The target is a bacterial protein containing a peptidase M15B domain, and the binder is a 67-residue minibinder with three helices.

Target sequence: MAAVVNKRRPNVPIDQVPPDLVGVGSQLMRREAAAAMSRFINAGAAAGVPITTVSGYRSYSTQYNLYYSYVASYGQAYADTISARPGFSEHQTGLAMDIGNPSGACGLQTCFANTSAGAYAAANAWRYGFIVRYTNGYTAITGYSYEPWHLRYVGLTIAADMHNRGFHTLEQYFGMPAAPGY

Starting binder sequence: DVEAHKPYFNSMNSDQRIDEAIKILRTIAKLKRQKKKSSDGKLRKKLQKEISYLDEVFDKYVLGYMK

Backbone model:
């Protein structure tokens, strides 16, 4: 659960498929992460904060087609700012989930942080083994803009330790080089 | 009308949205290639109108699902 995928650390093998993908909502995650996501969503619902699953596991081939469709439309420089190259997406690990609201408000936009679901996730996701992977102000380290919707499962121990010690990136937590670009 | 796409996209699951995003992106790329090859000012203007329309549909209903 401690795998670090970023613009300089691809999935290995590059086309890997997690062996234990299971359903959570209409999405797929690795079994352990899916169970944790279900507990997180149930806790949100109990607190009066409904949370939806928007995008979980994405295969190498889907990322390939998506990325190169961006390249064809807008060029590679632009594509690299908005989409991972095939093999370099955290969604391919089965440990990532883009979350949302039932209404779709601020879906996959930074204003999601100001919705009840986004605020609840920022305050509580760590209790369920998740981090906000691409935090505000850390693009020079992670290579991605702020994504308050993108939760990464790292397990209870790592998530709590990062929270309690004030680490904002996996790269810094594990002492790995920054990955601002490919 | 760009707003006419809202019910269409709202009815889709994540996999359907990704597939539709790929189709829209490929269409934009095709129209840009056609415009680049054309010297007919009337055709270039028509193609640019289509490109601008699809760019707007993409920004409103697609881009947020593909970051």
């Amino acid at each position: 659960m401690a795998a670090v995928v970023n613009k300089r650390r691809p999935n290995v093998p590059i086309d890997q498929v997690p062996p234990d993908l299971v359903g959570v909502g209409s999405q797929l995650m690795r079994r352990e992460a899916a169970a944790a996501m279900s507990r997180f969503i149930n806790a949100g619902a109990a607190a009066g904060v409904p949370i939806t699953t928007v995008s979980g596991y994405r295969s190498y081939s889907t990322q390939y087609n998506l990325y190169y469709s961006y390249v064809a439309s807008y060029g590679q420089a632009y594509a690299d700012t908005i989409s991972a190259r095939p093999g370099f997406s955290e969604h391919q690990t089965g440990l990532a989930m883009d979350i949302g609201n039932p209404s779709g408000a601020c879906g996959l936009q930074t204003c999601f942080a100001n919705t009840s679901a986004g605020a609840y996730a920022a305050a509580n996701a760590w209790r369920y083994g998740f981090i906000v992977r691409y935090t505000n102000g850390y693009t020079a380290i992670t290579g991605y803009s702020y994504e308050p919707w993108h939760l990464r499962y790292v397990g209870l121990t790592i998530a709590a330790d990062m929270h309690n010690r004030g680490f904002h990136t996996l790269e810094q937590y594990f002492g790995m080089p920054a990955a601002p670009g490919y | 009308d760009v707003e006419a796409h809202k019910p269409y996209f709202n009815s889709m699951n994540s996999d359907q949205r990704i597939d539709e995003a790929i189709k829209i992106l490929r269409t934009i790329a095709k129209l840009k290639r056609q415009k680049k090859k054309s010297s007919d000012g009337k055709l270039r203007k028509k193609l640019q109108k289509e490109i601008s329309y699809l760019d707007e549909v993409f920004d409103k209903y697609v881009l947020g699902y593909m970051k």

The site centers on a helical stretch of the target that presents Leu66, Ser69, Tyr70, Ala72, Ser73 and Tyr74, with Ile82 nearby and strand and loop residues around it. The binder meets it mainly through its second and third helices. All structures here are computed models, so every effect on binding is a prediction, not a measurement. Each design is built on the best one so far, called the working design, and compared with it.

The first design carries H5E in the binder's first helix, where His5 has no steady contact with the target. It is predicted to bind more tightly and becomes the working design. Glu5 makes no lasting contact either, but elsewhere binder Arg26 gains a hydrogen bond to target Ser69, binder Asp55 packs against target Tyr74, and the backbone of binder Met66 bonds to target Gln63. Any benefit from the new negative charge is presumably indirect.

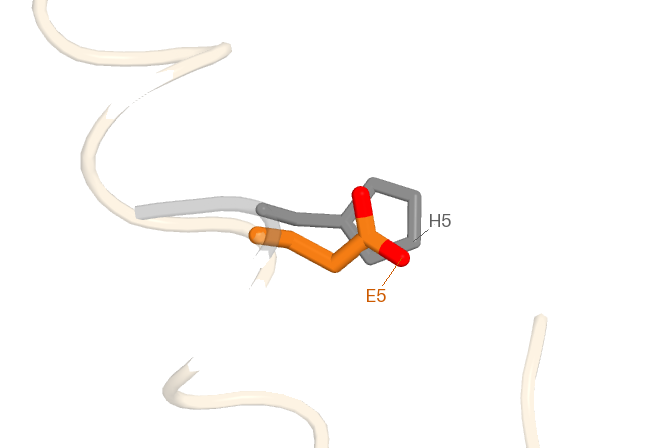
Close-up of H5E, with the old side chain in gray and the new one in orange; target residues, blue in these close-ups, are too distant to appear here. In every panel, a dashed line is a polar contact in that particular model; only those that persist from model to model count as bonds in the text.

V62L lengthens a hydrophobic side chain in the third helix, where Val62 does not steadily engage the target. Predicted binding is much tighter, and Leu62 is carried forward. The leucine also stays out of regular contact, while the backbone of binder Ala29 gains a hydrogen bond to target Ser73. Leucine favors helices more than valine does and may steady the binder, but the contacts alone do not explain so large a gain.

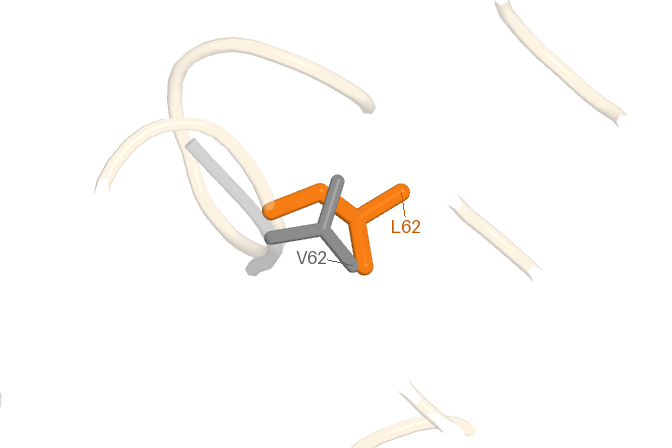
Close-up of V62L, with no target residue near enough to draw.

In the second helix, I28A trims an isoleucine that rests against target Ser73. This design is predicted to bind about as tightly as the working design, so Ile28 stays. Ala28 only grazes Ser73. Binder Ala29 and Lys32 make new contacts with that serine, while the backbones of binder Leu25 and Ala29 lose their hydrogen bonds to it, and binder Ser14 loses its bond to the backbone of target Val54. Bulk at position 28 seems dispensable, perhaps because its neighbors compensate.

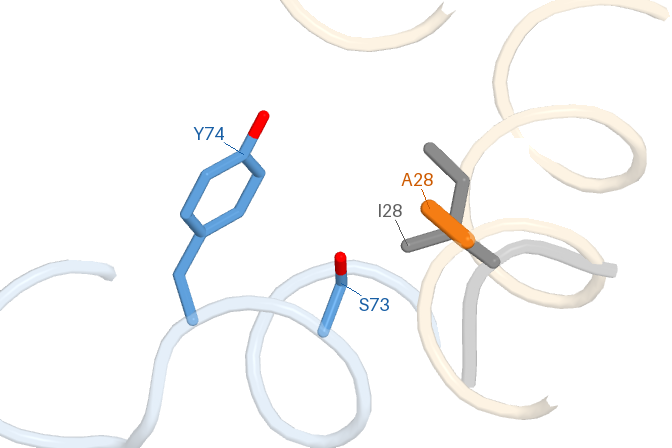
Close-up of I28A with target Ser73 and Tyr74.

F58K puts a charged side chain in place of the third helix's Phe58, which packs against target Tyr70. The result is predicted to bind more weakly and is set aside. Lys58 lies against Tyr74 instead, binder Met66 loses its contacts with target Gln63 and Ile82, and the bond from binder Ala29 to Ser73 disappears. A flexible lysine is probably a poor replacement for a flat, nonpolar ring beside Tyr70.

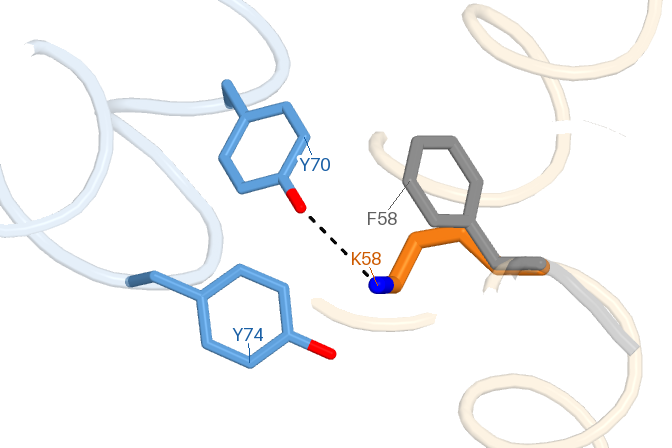
Close-up of F58K with target Tyr70 and Tyr74.

The next design combines L25A and R26K in the second helix. Leu25 packs against target Ser69, Tyr70 and Tyr74 and bonds to Ser73 through its backbone, while Arg26 hydrogen-bonds to Ser69. The pair is predicted to bind much more weakly, and neither substitution is kept. Ala25 retains the other contacts but no longer reaches Tyr74, and Lys26 merely brushes Ser69 and Ser73. Binder Ala29 also loses its hold on target Ala72 and Ser73. Reduced hydrophobic packing and the missing arginine bond are both plausible causes, and this design cannot separate them.

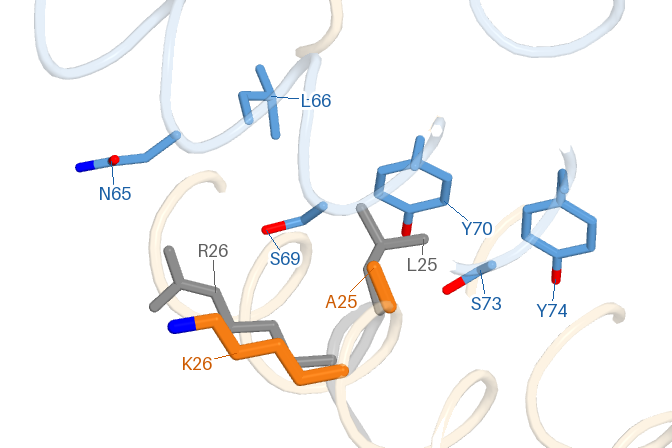
Close-up of L25A and R26K with target Asn65, Leu66, Ser69, Tyr70, Ser73 and Tyr74.

Farther along that helix, K32R exchanges one positive side chain for another at a lysine that hydrogen-bonds to the backbone of target Ser73. Weaker binding is predicted, so Lys32 remains. Arg32 makes the same bond, and the contacts offer no explanation for the decline.

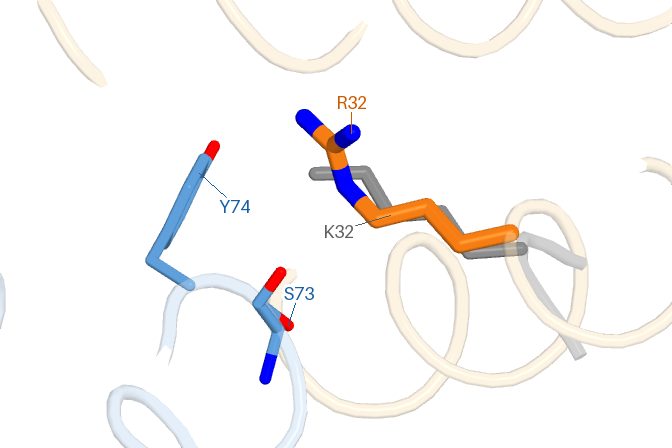
Close-up of K32R with target Ser73 and Tyr74.

M66F sits at the end of the third helix. Binder Met66 packs against target Leu66, Tyr70, Ile82 and Ser83, and its backbone bonds to Gln63 and Ser83. With phenylalanine, the binder is predicted to bind far more weakly, and the methionine is retained. Phe66 preserves those backbone bonds and the packing on Tyr70 and Ser83, but loses Leu66 and Ile82. The bond from binder Ala29 to Ser73 goes too. Methionine's flexible chain likely follows the contours of this hydrophobic patch in a way a rigid ring cannot.

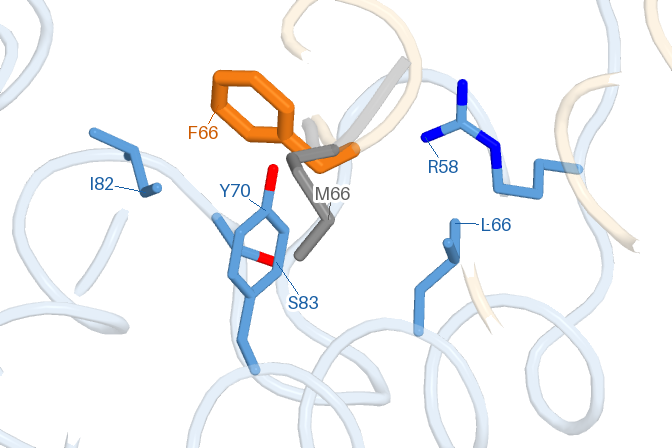
Close-up of M66F with target Arg58, Leu66, Tyr70, Ile82 and Ser83.

K6E reverses a charge in the first helix, at a lysine with no lasting target contact. Predicted binding is essentially unchanged, and Lys6 stays. Glu6 likewise makes no steady contact. Since this substitution adds negative charge right beside position 5, the gain from H5E probably does not reflect a general preference for a more acidic binder.

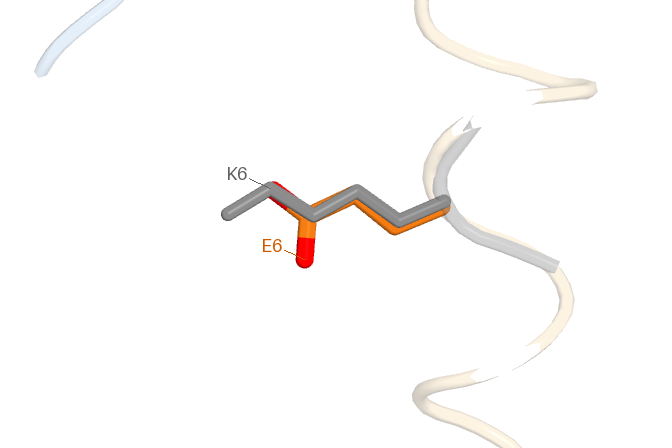
Close-up of K6E, with no target residue close enough to appear.

D55S and L63I arrive together in the third helix. Asp55 both hydrogen-bonds to and packs against target Tyr74, while Leu63 makes only glancing contact with target Ile82. This design is predicted to bind more tightly, and both substitutions enter the working design. Ser55 keeps the hydrogen bond, though not the packing, and Ile63 now sits against Ile82. A small neutral partner may suit the tyrosine, or isoleucine's branching may fit better beside Ile82, but neither substitution can be credited alone.

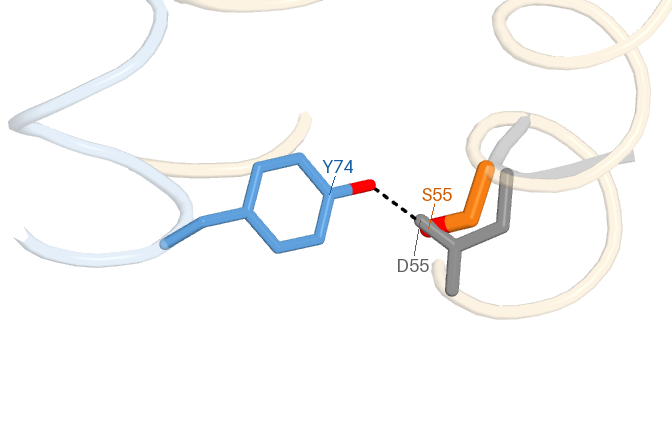
Close-up of D55S with target Tyr74.

S52D adds a negative charge earlier in the third helix, where Ser52 has no regular partner on the target. The prediction is for much the same binding, so the working design keeps its serine. Asp52 finds no partner either, which suggests that this position has little bearing on the interface.

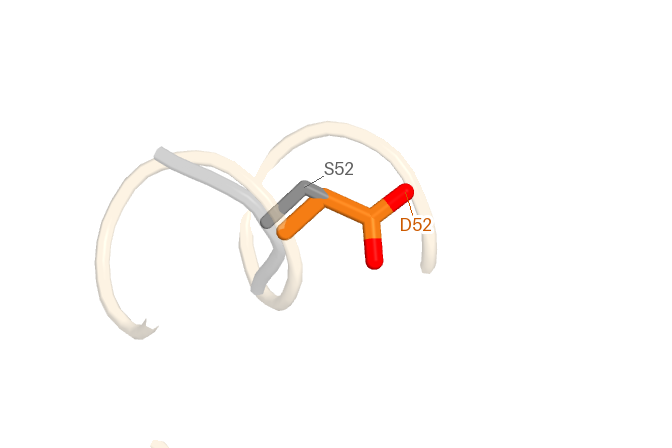
Close-up of S52D, with no target residue within drawing distance.

At the binder's C-terminus, K67R replaces a lysine that lies against target Glu147 and bonds to Ser89 through its backbone. The design is predicted to bind neither more tightly nor more weakly, and Lys67 is kept. Arg67 preserves those contacts and adds a salt bridge with Glu147, packing against Tyr144 and a backbone bond to Arg58. Either positive residue seems to suit this acidic neighbor, and the extra contacts bring no predicted advantage.

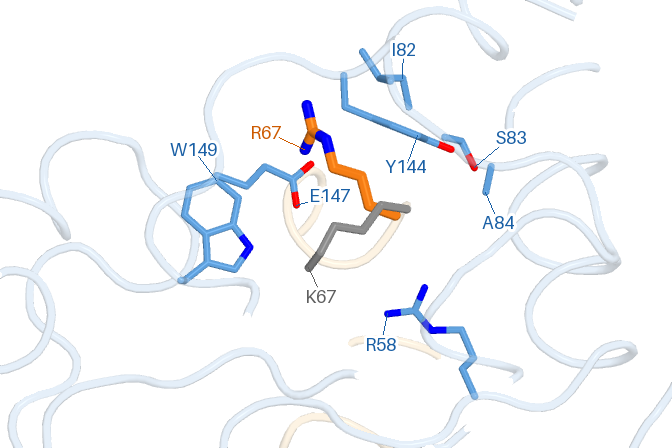
Close-up of K67R with target residues including Arg58, Tyr144, Glu147 and Trp149.

L25F introduces a ring at the binder leucine that packs against target Ser69, Tyr70 and Tyr74 and bonds through its backbone to Ser73. Binding is predicted to be much weaker, leaving Leu25 in place. Phe25 touches the same residues, but binder Arg26 and Ala29 lose their hydrogen bonds to Ser69 and Ser73. Meanwhile binder Ile18 comes against target Arg58 and Thr62, and binder Phe58 against target Ile82. The larger side chain may shift how the second helix sits on the target.

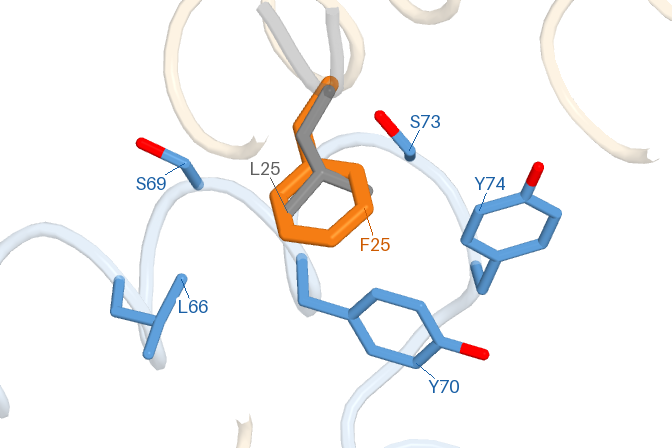
Close-up of L25F with target Leu66, Ser69, Tyr70, Ser73 and Tyr74.

With I63R, a long, charged side chain replaces the binder isoleucine that packs on target Ile82. Predicted binding holds about level, and Ile63 stays. Arg63 also packs on Ile82, presumably using the nonpolar stem of its side chain. This position apparently needs to cover Ile82 more than it needs isoleucine's particular shape.

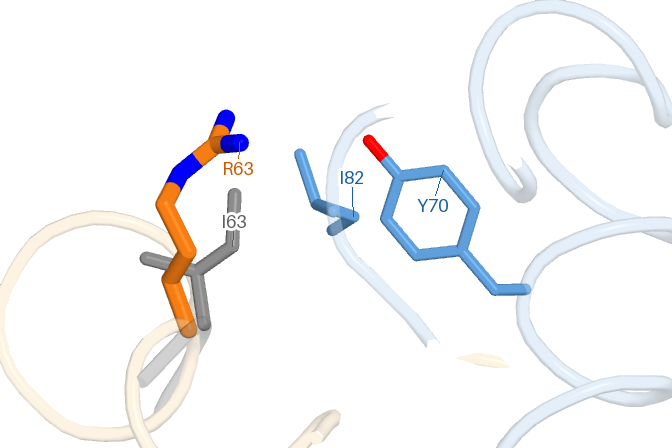
Close-up of I63R with target Tyr70 and Ile82.

Another design pairs L25M with R26Q. Binder Leu25 contacts target Ser69, Tyr70, Ser73 and Tyr74, and Arg26 supplies a hydrogen bond to Ser69. Together the substitutions are predicted to weaken binding sharply, so both are dropped. Met25 trades Tyr74 for target Leu66, Gln26 only skims Ser69 and Ser73, and binder Ala29 loses its bond to Ser73. Either substitution could be responsible. All the position 25 variants lose the bond from position 26 to Ser69, so leucine's fit and that bond may matter jointly.

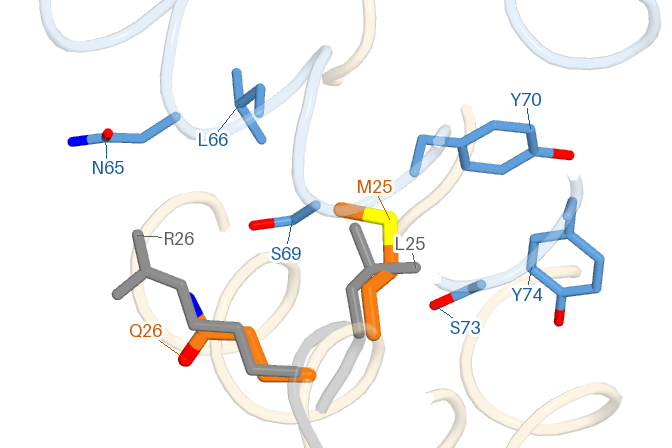
Close-up of L25M and R26Q with target Asn65, Leu66, Ser69, Tyr70, Ser73 and Tyr74.

R17Q removes a positive charge early in the second helix, where Arg17 makes no steady target contact. The new design is predicted to bind more tightly and takes over as the working design. Gln17 has no steady contact of its own, but binder Tyr65 now packs against target Ser55, and binder Met66 forms a backbone-to-backbone hydrogen bond with target Ala84. The substitution may indirectly help the binder's C-terminal end settle, though the contacts do not show how.

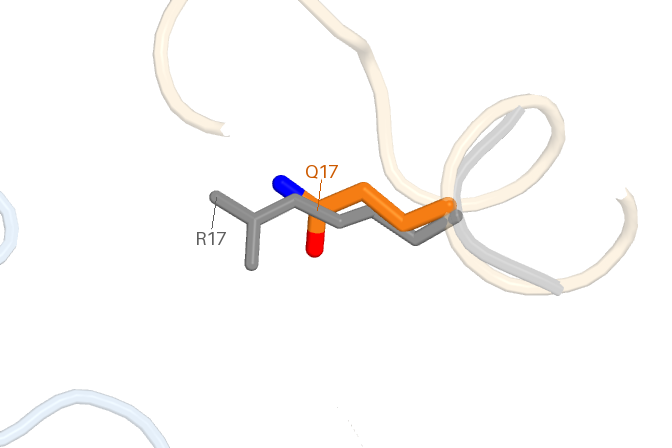
Close-up of R17Q, with no target residue near enough to show.

A29E enlarges and charges the second helix's Ala29, which packs against target Ala72 and bonds through its backbone to Ser73. This design is predicted to bind far more weakly, and the alanine is kept. The modeled complex is too uncertain to assign contacts to Glu29. A likely reason is that the helices approach closely here, leaving little room for a carboxylate next to Ala72.

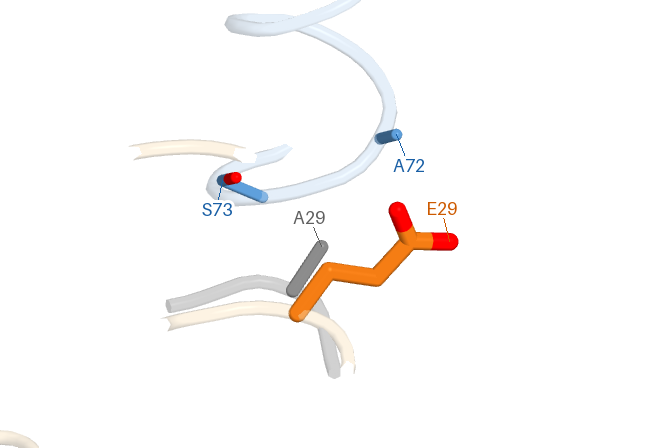
Close-up of A29E with target Ala72 and Ser73.

The best design overall is the one reached with R17Q, which also carries H5E, V62L, D55S and L63I. It is predicted to bind much more tightly than the starting binder, and its interface is modeled with confidence.

Final binder sequence: DVEAEKPYFNSMNSDQQIDEAIKILRTIAKLKRQKKKSSDGKLRKKLQKEISYLSEVFDKYLIGYMK

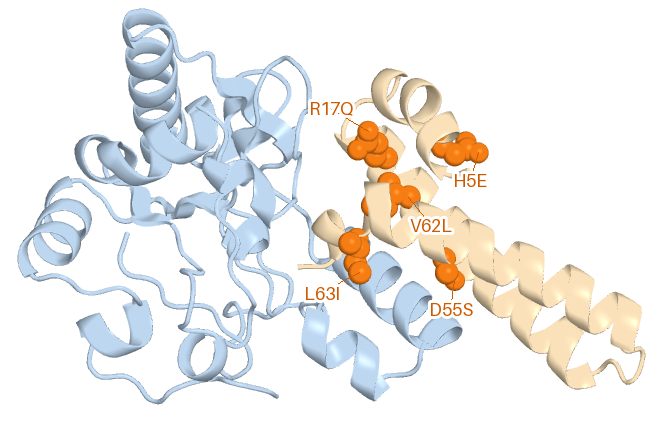
The whole final complex, with the target in pale blue, the binder in pale orange and the side chains that differ from the start as orange spheres.

For this target, the predictions favor a close fit around Ser69 to Tyr74, supplied by binder Leu25 against the tyrosines, a small Ala29 against Ala72, and Lys32 bonding to the backbone of Ser73. Binder Arg26 bonds to target Ser69 and seems worth keeping, although it is never changed alone. On the third helix, they favor aromatic Phe58 against target Tyr70 and flexible, nonpolar Met66 across target Leu66, Tyr70 and Ile82. Binder Ser55 and Ile63, favored as a pair, provide a hydrogen bond to Tyr74 and cover for Ile82. A positive residue suits binder position 67, where the final lysine forms salt bridges with target Asp98 and Glu147.

The substitutions to avoid, by these predictions, are phenylalanine at binder position 25 or 66, glutamate at 29, lysine at 58, arginine at 32, and either of the paired replacements of Leu25 and Arg26. Positions 6, 28, 52, 63 and 67 tolerate the alternatives tried on their own. The predictions also favor binder Glu5, Gln17 and especially Leu62, none of which steadily touches the target, so positions outside the direct contacts deserve attention too.